# Substitutions in a helical minibinder against a Micromonosporaceae tail terminator

The surface that the binder covers on the tail terminator from Micromonosporaceae is made mostly of β-strands, with a short stretch of loop alongside. Aliphatic and aromatic side chains share this surface with amides, hydroxyls and charges of both signs.

Target sequence: MIGDGWTSRLVVGCAEHLQAAGVGVWRPGGSYTADEVAIVMLDIPARPDRLITLAPYVVASPPGMADVTQGLQIRVRGTTDPRAAADIGDAIFDLLDSAEGLTWGGIPVVQVWRQSYTSLGRDSASRWEISHNYYVQAMRPTPNRTD

Starting design, a 71-residue minibinder: GLQEAINDLIFGLEGAISEYPDNAKRFRELYEKVAKFQVEHYGEDEMTEEAEEFLEEILEEMVEVLKEALQ

Computed backbone of the complex, before any changes:
């Protein structure tokens, strides 16, 4: 089943968490209005202007251990006003940084912290972008990974 | 593997954009190429000849921009 994998569930869980807090809208397979802040996985659609793109990557996966550190790049695009991206980024940071004891897609998330922040400047449509990189300490038990 | 190489480039380019603001536009252009490549190759682990050539070209261009930044 598409979306049943651990990585997919974690990313979707994060997207739903952001949506529940009012930071943006997660609507896979649907359309976004110009007034919305779209949350997407990997994709970089031309519209709407305000966009949160989630891209997972591996930080630490010690052999045999269920406890892993998952990287999550969260790219934010705003409008031509740099405060739009900054405000969205701040909302994400306020929600995620130093958060503990979360559950994303049924996955126990021990803690989350922002590892880095970068201003990416403007895109070709003069919209400001920033990148946050979060580390997510989460549980990934498998037949070969135990506590 | 391919995903690790892509991630290393993404982080390196983010660092370069931050550290060298006078050259950030050129580093940003390389960043966007790698970000597009990341989307197109999500979940692929094989380091194909095509992927190696792309990553080497990006690295070479990064070095050229760094040389200019350090002059």
């Amino acid at each position: 089943m598409i979306g049943d994998g651990w990585t997919s569930r974690l990313v979707v869980g994060c997207a739903e968490h952001l949506q529940a807090a009012g930071v943006g809208v997660w609507r896979p397979g649907g359309s976004y209005t110009a007034d919305e802040v779209a949350i997407v996985m990997l994709d970089i659609p031309a519209r709407p202007d305000r966009l949160i793109t989630l891209a997972p990557y591996v930080v630490a996966s010690p052999p045999g251990m269920a406890d892993v550190t998952q990287g999550l790049q969260i790219r934010v695009r705003g409008t031509t006003d740099p405060r739009a991206a900054a405000d969205i980024g701040d909302a994400i940071f306020d929600l995620l940084d130093s958060a503990e004891g979360l559950t994303w897609g049924g996955i126990p998330v021990v803690q989350v912290w922002r590892q880095s922040y970068t201003s990416l400047g403007r895109d070709s449509a003069s919209r400001w972008e920033i990148s946050h990189n979060y580390y997510v300490q989460a549980m990934r038990p498998t037949p070969n990974r135990t506590d | 593997g391919l995903q690790e190489a892509i991630n290393d480039l993404i982080f390196g380019l983010e660092g370069a954009i931050s550290e060298y603001p006078d050259n950030a536009k050129r580093f940003r252009e390389l960043y966007e190429k790698v970000a597009k490549f990341q989307v197109e190759h999500y979940g692929e682990d094989e380091m194909t000849e095509e992927a190696e050539e792309f990553l080497e070209e990006i690295l070479e261009e990064m070095v050229e921009v760094l040389k200019e930044a350090l002059q």

All structures here are computed, and the effects on binding are estimates that no experiment has checked. Each variant makes one substitution in the current lead, the best design up to that point, and is compared with it.

## S18N

Asparagine replaces Ser18 in the binder's first helix. The model cannot place the starting design reliably on the target, so the serine has no assignable partners. Predicted binding is essentially unchanged. The variant's placement is also uncertain, and the starting design remains the current lead.

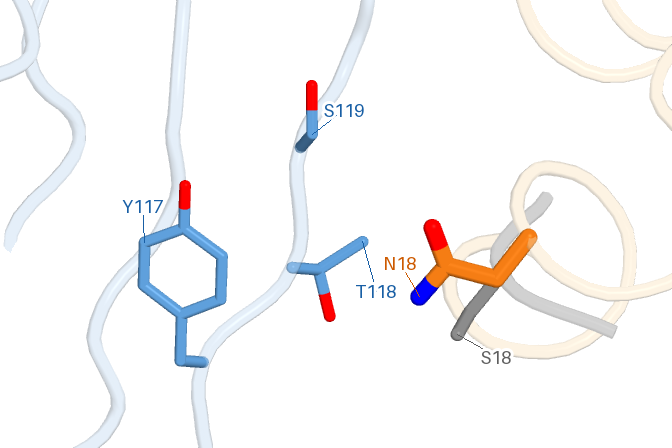
S18N near target Tyr117, Thr118 and Ser119, with the old side chain in gray, the new one in orange and target residues in blue. Only one of the repeated predictions is pictured each time, with dashes for its possible hydrogen bonds; some don't hold up in repeat predictions, and the text doesn't count them.

## Y31N

In the binder's second helix, Tyr31, whose contacts are likewise undefined, becomes asparagine. The variant comes out behind in the prediction and is dropped. Losing the aromatic surface may matter, but neither design offers a dependable interface to show how.

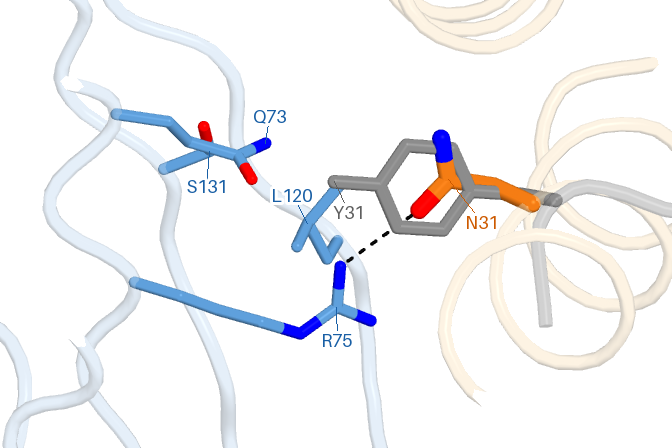
Y31N with target Gln73, Arg75, Leu120 and Ser131.

## E14I

Isoleucine takes the place of binder Glu14, a first-helix residue with no established partners. The model finds this variant about as likely to bind as the starting design. Trading a charge for a hydrophobic group leaves the binding mode unresolved, and glutamate stays.

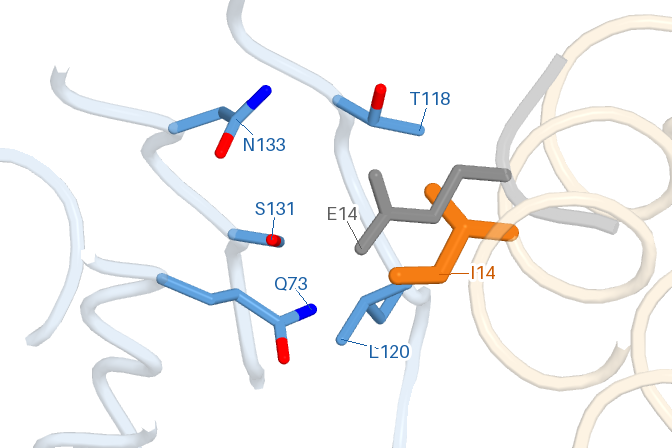
E14I among target Gln73, Thr118, Leu120, Ser131 and Asn133.

## Y31W

Binder Tyr31, still without defined contacts, becomes tryptophan. The result is a poorer predicted binder, so tyrosine is retained. No trustworthy arrangement of the complex explains the loss, though neither a small amide nor a larger ring appears to stand in for the phenol.

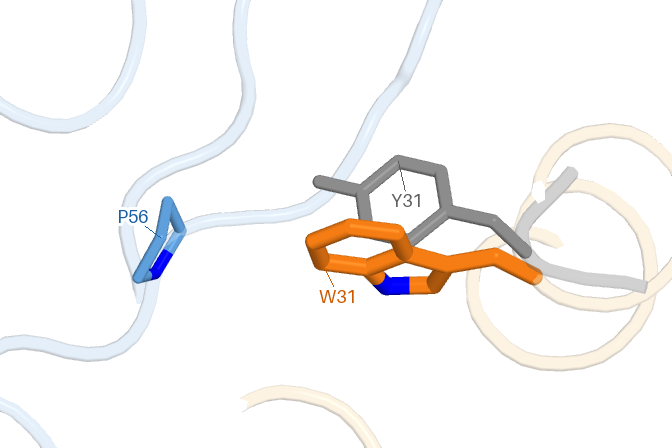
Y31W near target Pro56, with the old binder laid onto the new pose.

## V39I

Val39 in the binder's second helix, with no reliable position against the target, gains one carbon to become isoleucine. Predicted binding is improved. The model now settles on a definite complex, in which Ile39 rests against the target loop of Leu42, Asp43 and Ile44. The extra reach probably helps anchor the helix on the loop's nonpolar atoms. This variant becomes the current lead.

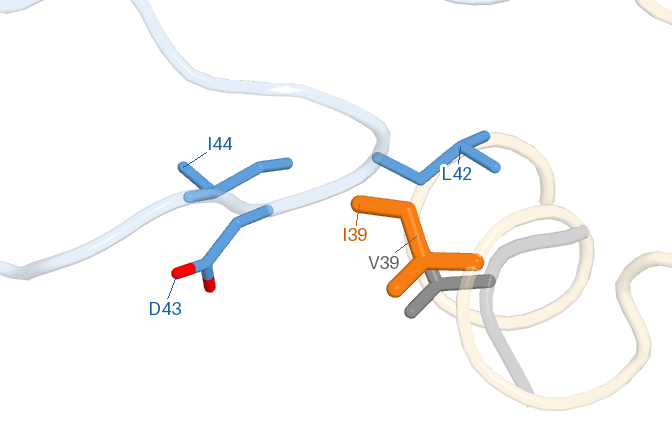
V39I beside target Leu42, Asp43 and Ile44.

## I17N

Binder Ile17, in the first helix, only grazes target Thr118, Ser119 and Leu120. With asparagine in its place, the design is far less likely to bind, by the model, and is discarded. The complex is no longer well defined. Such light contacts do not explain so large a loss; isoleucine may also support the binder's own fold.

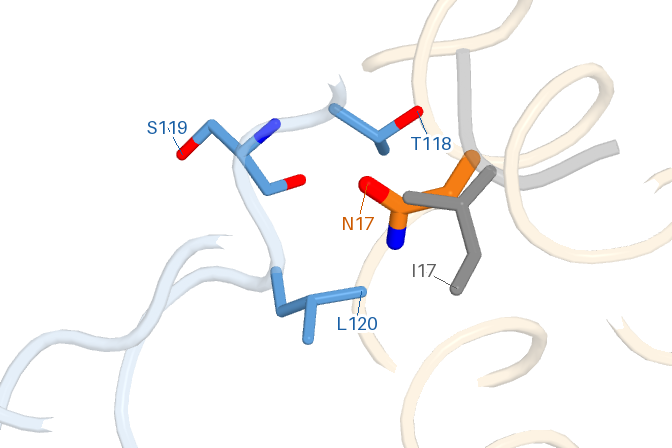
I17N with target Thr118, Ser119 and Leu120.

## R28N

Asparagine replaces Arg28 of the binder's second helix. The arginine forms a salt bridge with target Glu129 and lies against Leu120, hydrogen-bonding to its backbone. The substitution is predicted to weaken binding greatly, and it is not kept. The binder's placement becomes uncertain, plausibly because a short, neutral amide cannot span the distance to both backbone and carboxylate.

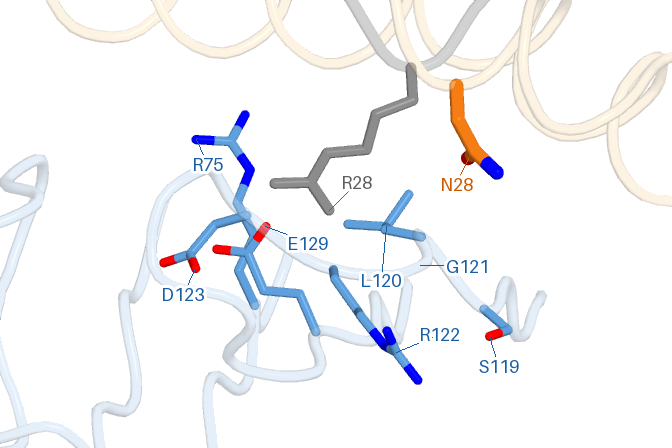
R28N with target residues including Arg75, Leu120, Arg122, Asp123 and Glu129.

## Y42M

Tyr42, in a binder loop, sits against target Leu42 and Pro56 and is changed to methionine. The variant falls far behind in the prediction, leaving the current lead in place. It has no dependable orientation on the target. Methionine is hydrophobic but flexible, which suggests that this patch favors the broad, rigid face of a ring.

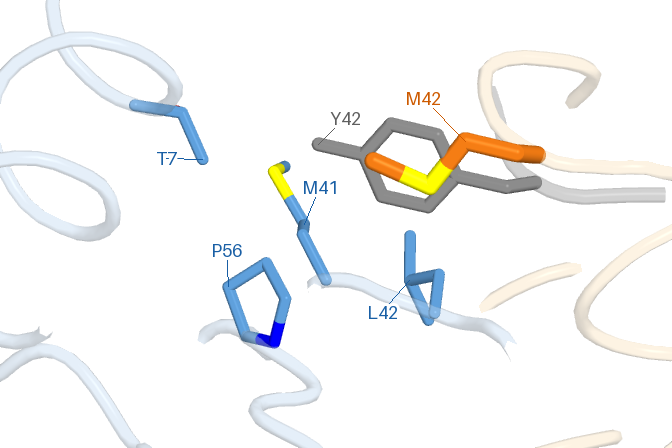
Y42M near target Thr7, Met41, Leu42 and Pro56.

## F11V

Valine replaces Phe11, which reaches from the binder's first helix to target Tyr57 and Asn133. Predicted binding is sharply reduced, and phenylalanine stays. The model no longer finds a convincing complex. Valine is probably too short to meet the target's tyrosine, and its β-branched shape is also less suited to a helix.

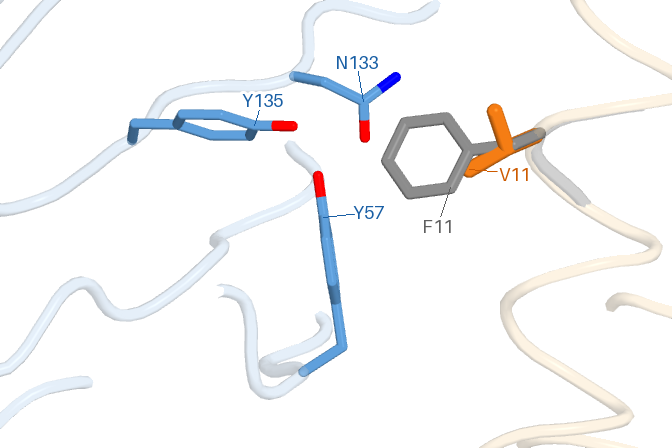
F11V, laid onto the earlier design's pose, with target Tyr57, Asn133 and Tyr135.

## S18R

Binder Ser18 makes no consistent contact with the target in the current lead. Substituting arginine gives a better predicted binder. Arg18 lies along target Thr118 and hydrogen-bonds to it, so its length seems to bridge a gap that serine leaves open. Asparagine may have been too short, although it was tried before the binder had a defined placement. S18R is carried forward with V39I.

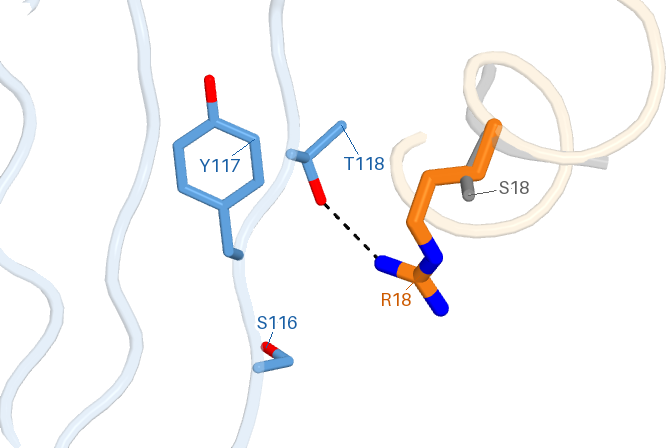
S18R beside target Ser116, Tyr117 and Thr118.

## A35L

Ala35, in the binder's second helix, just brushes target Arg75 and is exchanged for leucine. This variant comes out ahead in the prediction. Leu35 nestles against target Ile44 and Arg75, probably filling space that a methyl group cannot. Elsewhere, binder Arg28 is no longer close to the like-charged Arg75, which may also help, and binder Ile39 loses touch with target Asp43. A35L joins the current lead.

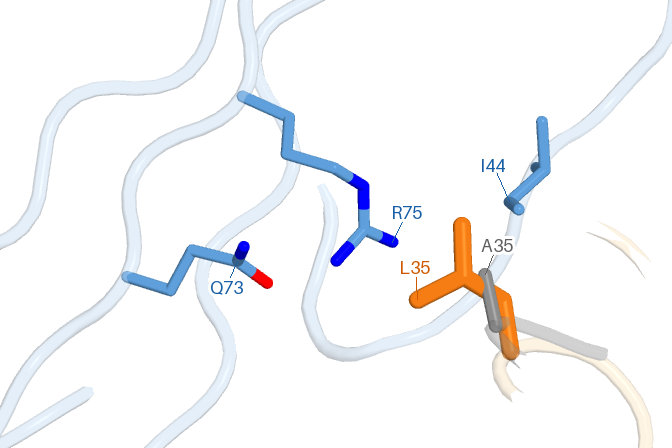
A35L with target Ile44, Gln73 and Arg75.

## L35E

Glutamate replaces binder Leu35, the neighbor of target Ile44 and Arg75. By the model, the variant is less likely to bind. Glu35 touches both residues and adds a salt bridge with Arg75, while binder Ile39 regains target Asp43. The ion pair presumably fails to repay the cost of stripping water from a carboxylate beside a nonpolar side chain. Leucine is retained.

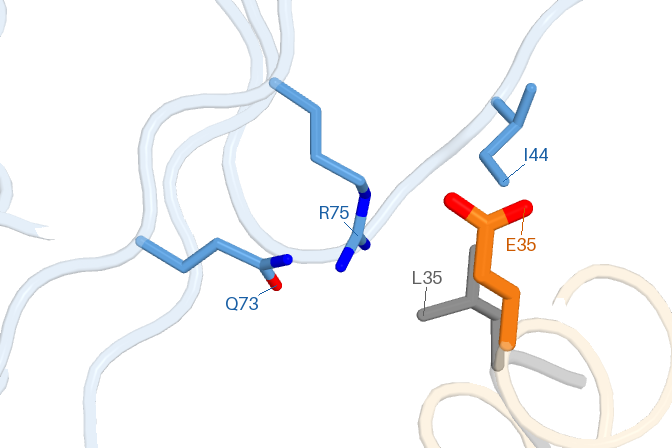
L35E with target Ile44, Gln73 and Arg75.

## Y31T

In the current lead, binder Tyr31 hydrogen-bonds to target Gln73 and leans on Arg75 and Leu120. Changing it to threonine greatly reduces predicted binding. The variant cannot be placed with confidence and is set aside. Together with the asparagine and tryptophan results, this suggests that the site favors tyrosine's particular shape: a flat ring with a hydroxyl at its far end.

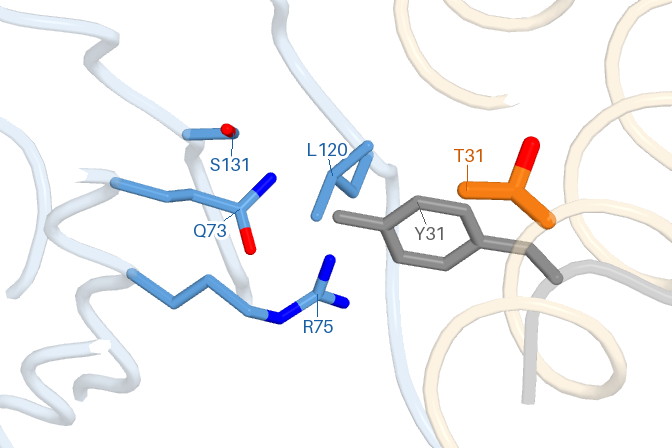
Y31T among target Gln73, Arg75, Leu120 and Ser131.

## I39F

Phenylalanine replaces binder Ile39, which now contacts target Leu42 and Ile44. The variant is a much poorer predicted binder. Phe39 keeps those partners and adds target Asp43 and Thr53, but binder Tyr31 comes away from target Arg75. The ring may be bulky enough to disturb the neighboring fit, so touching more residues need not help. Isoleucine, intermediate in size between valine and phenylalanine, stays.

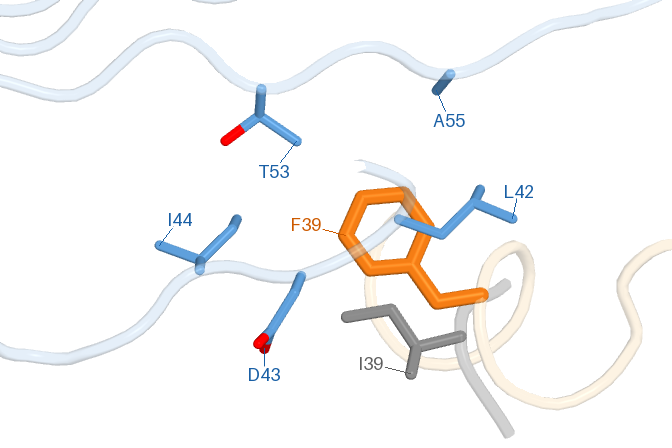
I39F near target Leu42, Asp43, Ile44, Thr53 and Ala55.

## R28H

Binder Arg28 now touches target Asp123, alongside its hydrogen bond to the Leu120 backbone and its salt bridge with Glu129. With histidine here, predicted binding is about the same. His28 rests on Leu120, keeps the backbone bond and hydrogen-bonds to Glu129. Set beside the asparagine result, this implies that reaching both partners matters more than a full positive charge. The current lead keeps arginine.

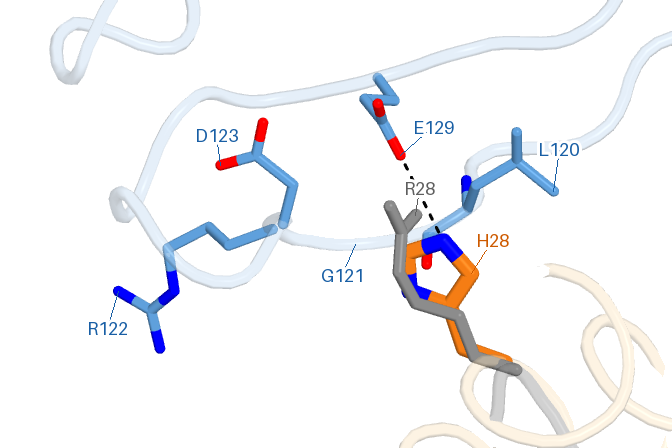
R28H with target Leu120, Gly121, Arg122, Asp123 and Glu129.

## Y42W

Tryptophan replaces Tyr42 in the binder loop, which in the current lead contacts target Met41 and Leu42. The substitution is predicted to strengthen binding. Trp42 lies against target Leu42 and Pro56, and binder Gln38 gains contact with Leu42 too. The larger ring probably covers this nonpolar patch more fully, in keeping with the loss seen for slender methionine. Y42W enters the current lead.

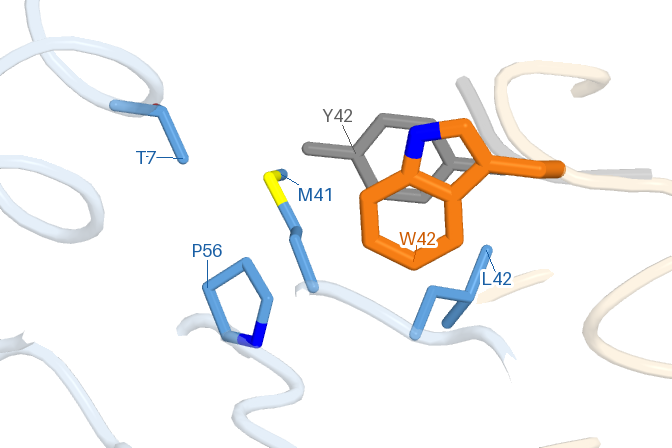
Y42W near target Thr7, Met41, Leu42 and Pro56.

## E14H

Binder Glu14 hydrogen-bonds to target Gln73, Ser131 and Asn133 and touches Thr118. Histidine at this position puts the variant far behind in the prediction, and glutamate is kept. His14 contacts Thr118 and Leu120 but makes none of those bonds. Binder Arg28 gains contact with target Arg122, while binder Ile17, Tyr31 and Gln38 lose their respective links to target Thr118, Gln73 and Leu42.

The carboxylate seems to organize a polar network that seats both helices. Its earlier replacement by isoleucine may have cost little because that design had no settled interface to lose.

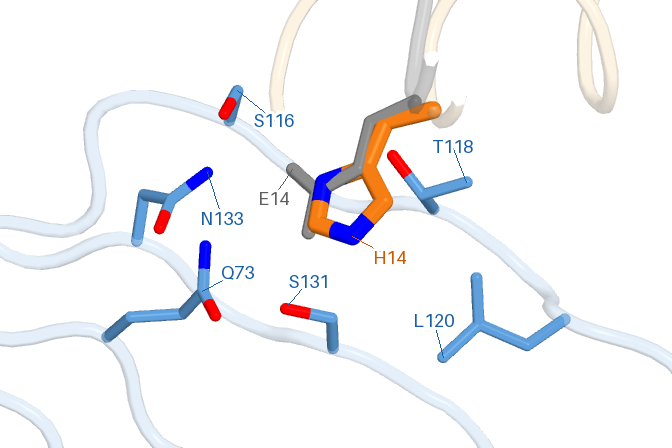
E14H among target Gln73, Ser116, Thr118, Leu120, Ser131 and Asn133.

## S18R/A35L/V39I/Y42W

The best design overall carries S18R/A35L/V39I/Y42W. It is a far better predicted binder than the starting design, and its interface is modeled with confidence.

Final sequence: GLQEAINDLIFGLEGAIREYPDNAKRFRELYEKVLKFQIEHWGEDEMTEEAEEFLEEILEEMVEVLKEALQ

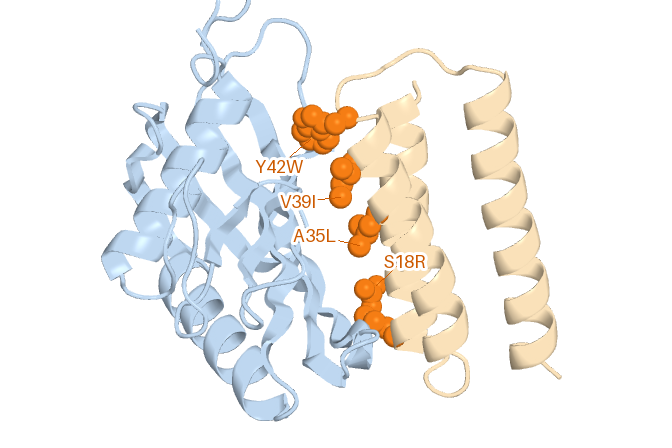
The whole final complex, with the target in pale blue, the binder in pale orange and the side chains that differ from the start as orange spheres.

## What this target wants from a binder

Around target Leu42, Ile44 and Pro56, the predictions favor hydrophobic side chains of matched size: leucine at binder position 35, isoleucine at 39 and tryptophan at 42. Against target Tyr57 and Asn133, they favor phenylalanine at position 11.

Across the polar parts of the strands, they favor hydrogen-bonding groups with enough reach. Binder Glu14 engages target Gln73, Ser131 and Asn133, and binder Tyr31 shares Gln73 while covering Leu120. Binder Arg18 reaches target Thr118, with Ile17 providing nonpolar support beside it. Position 28 can be arginine or histidine, either of which links the target's Leu120 backbone to Glu129.

The predictions disfavor giving up the rings at binder positions 11, 31 and 42, placing asparagine at 17 or 28, or putting histidine at 14. They also count against tryptophan at 31, phenylalanine at 39 and glutamate at 35, even though the last two add contacts. On this surface, a side chain's size and polarity appear to matter more to predicted binding than how many partners it touches.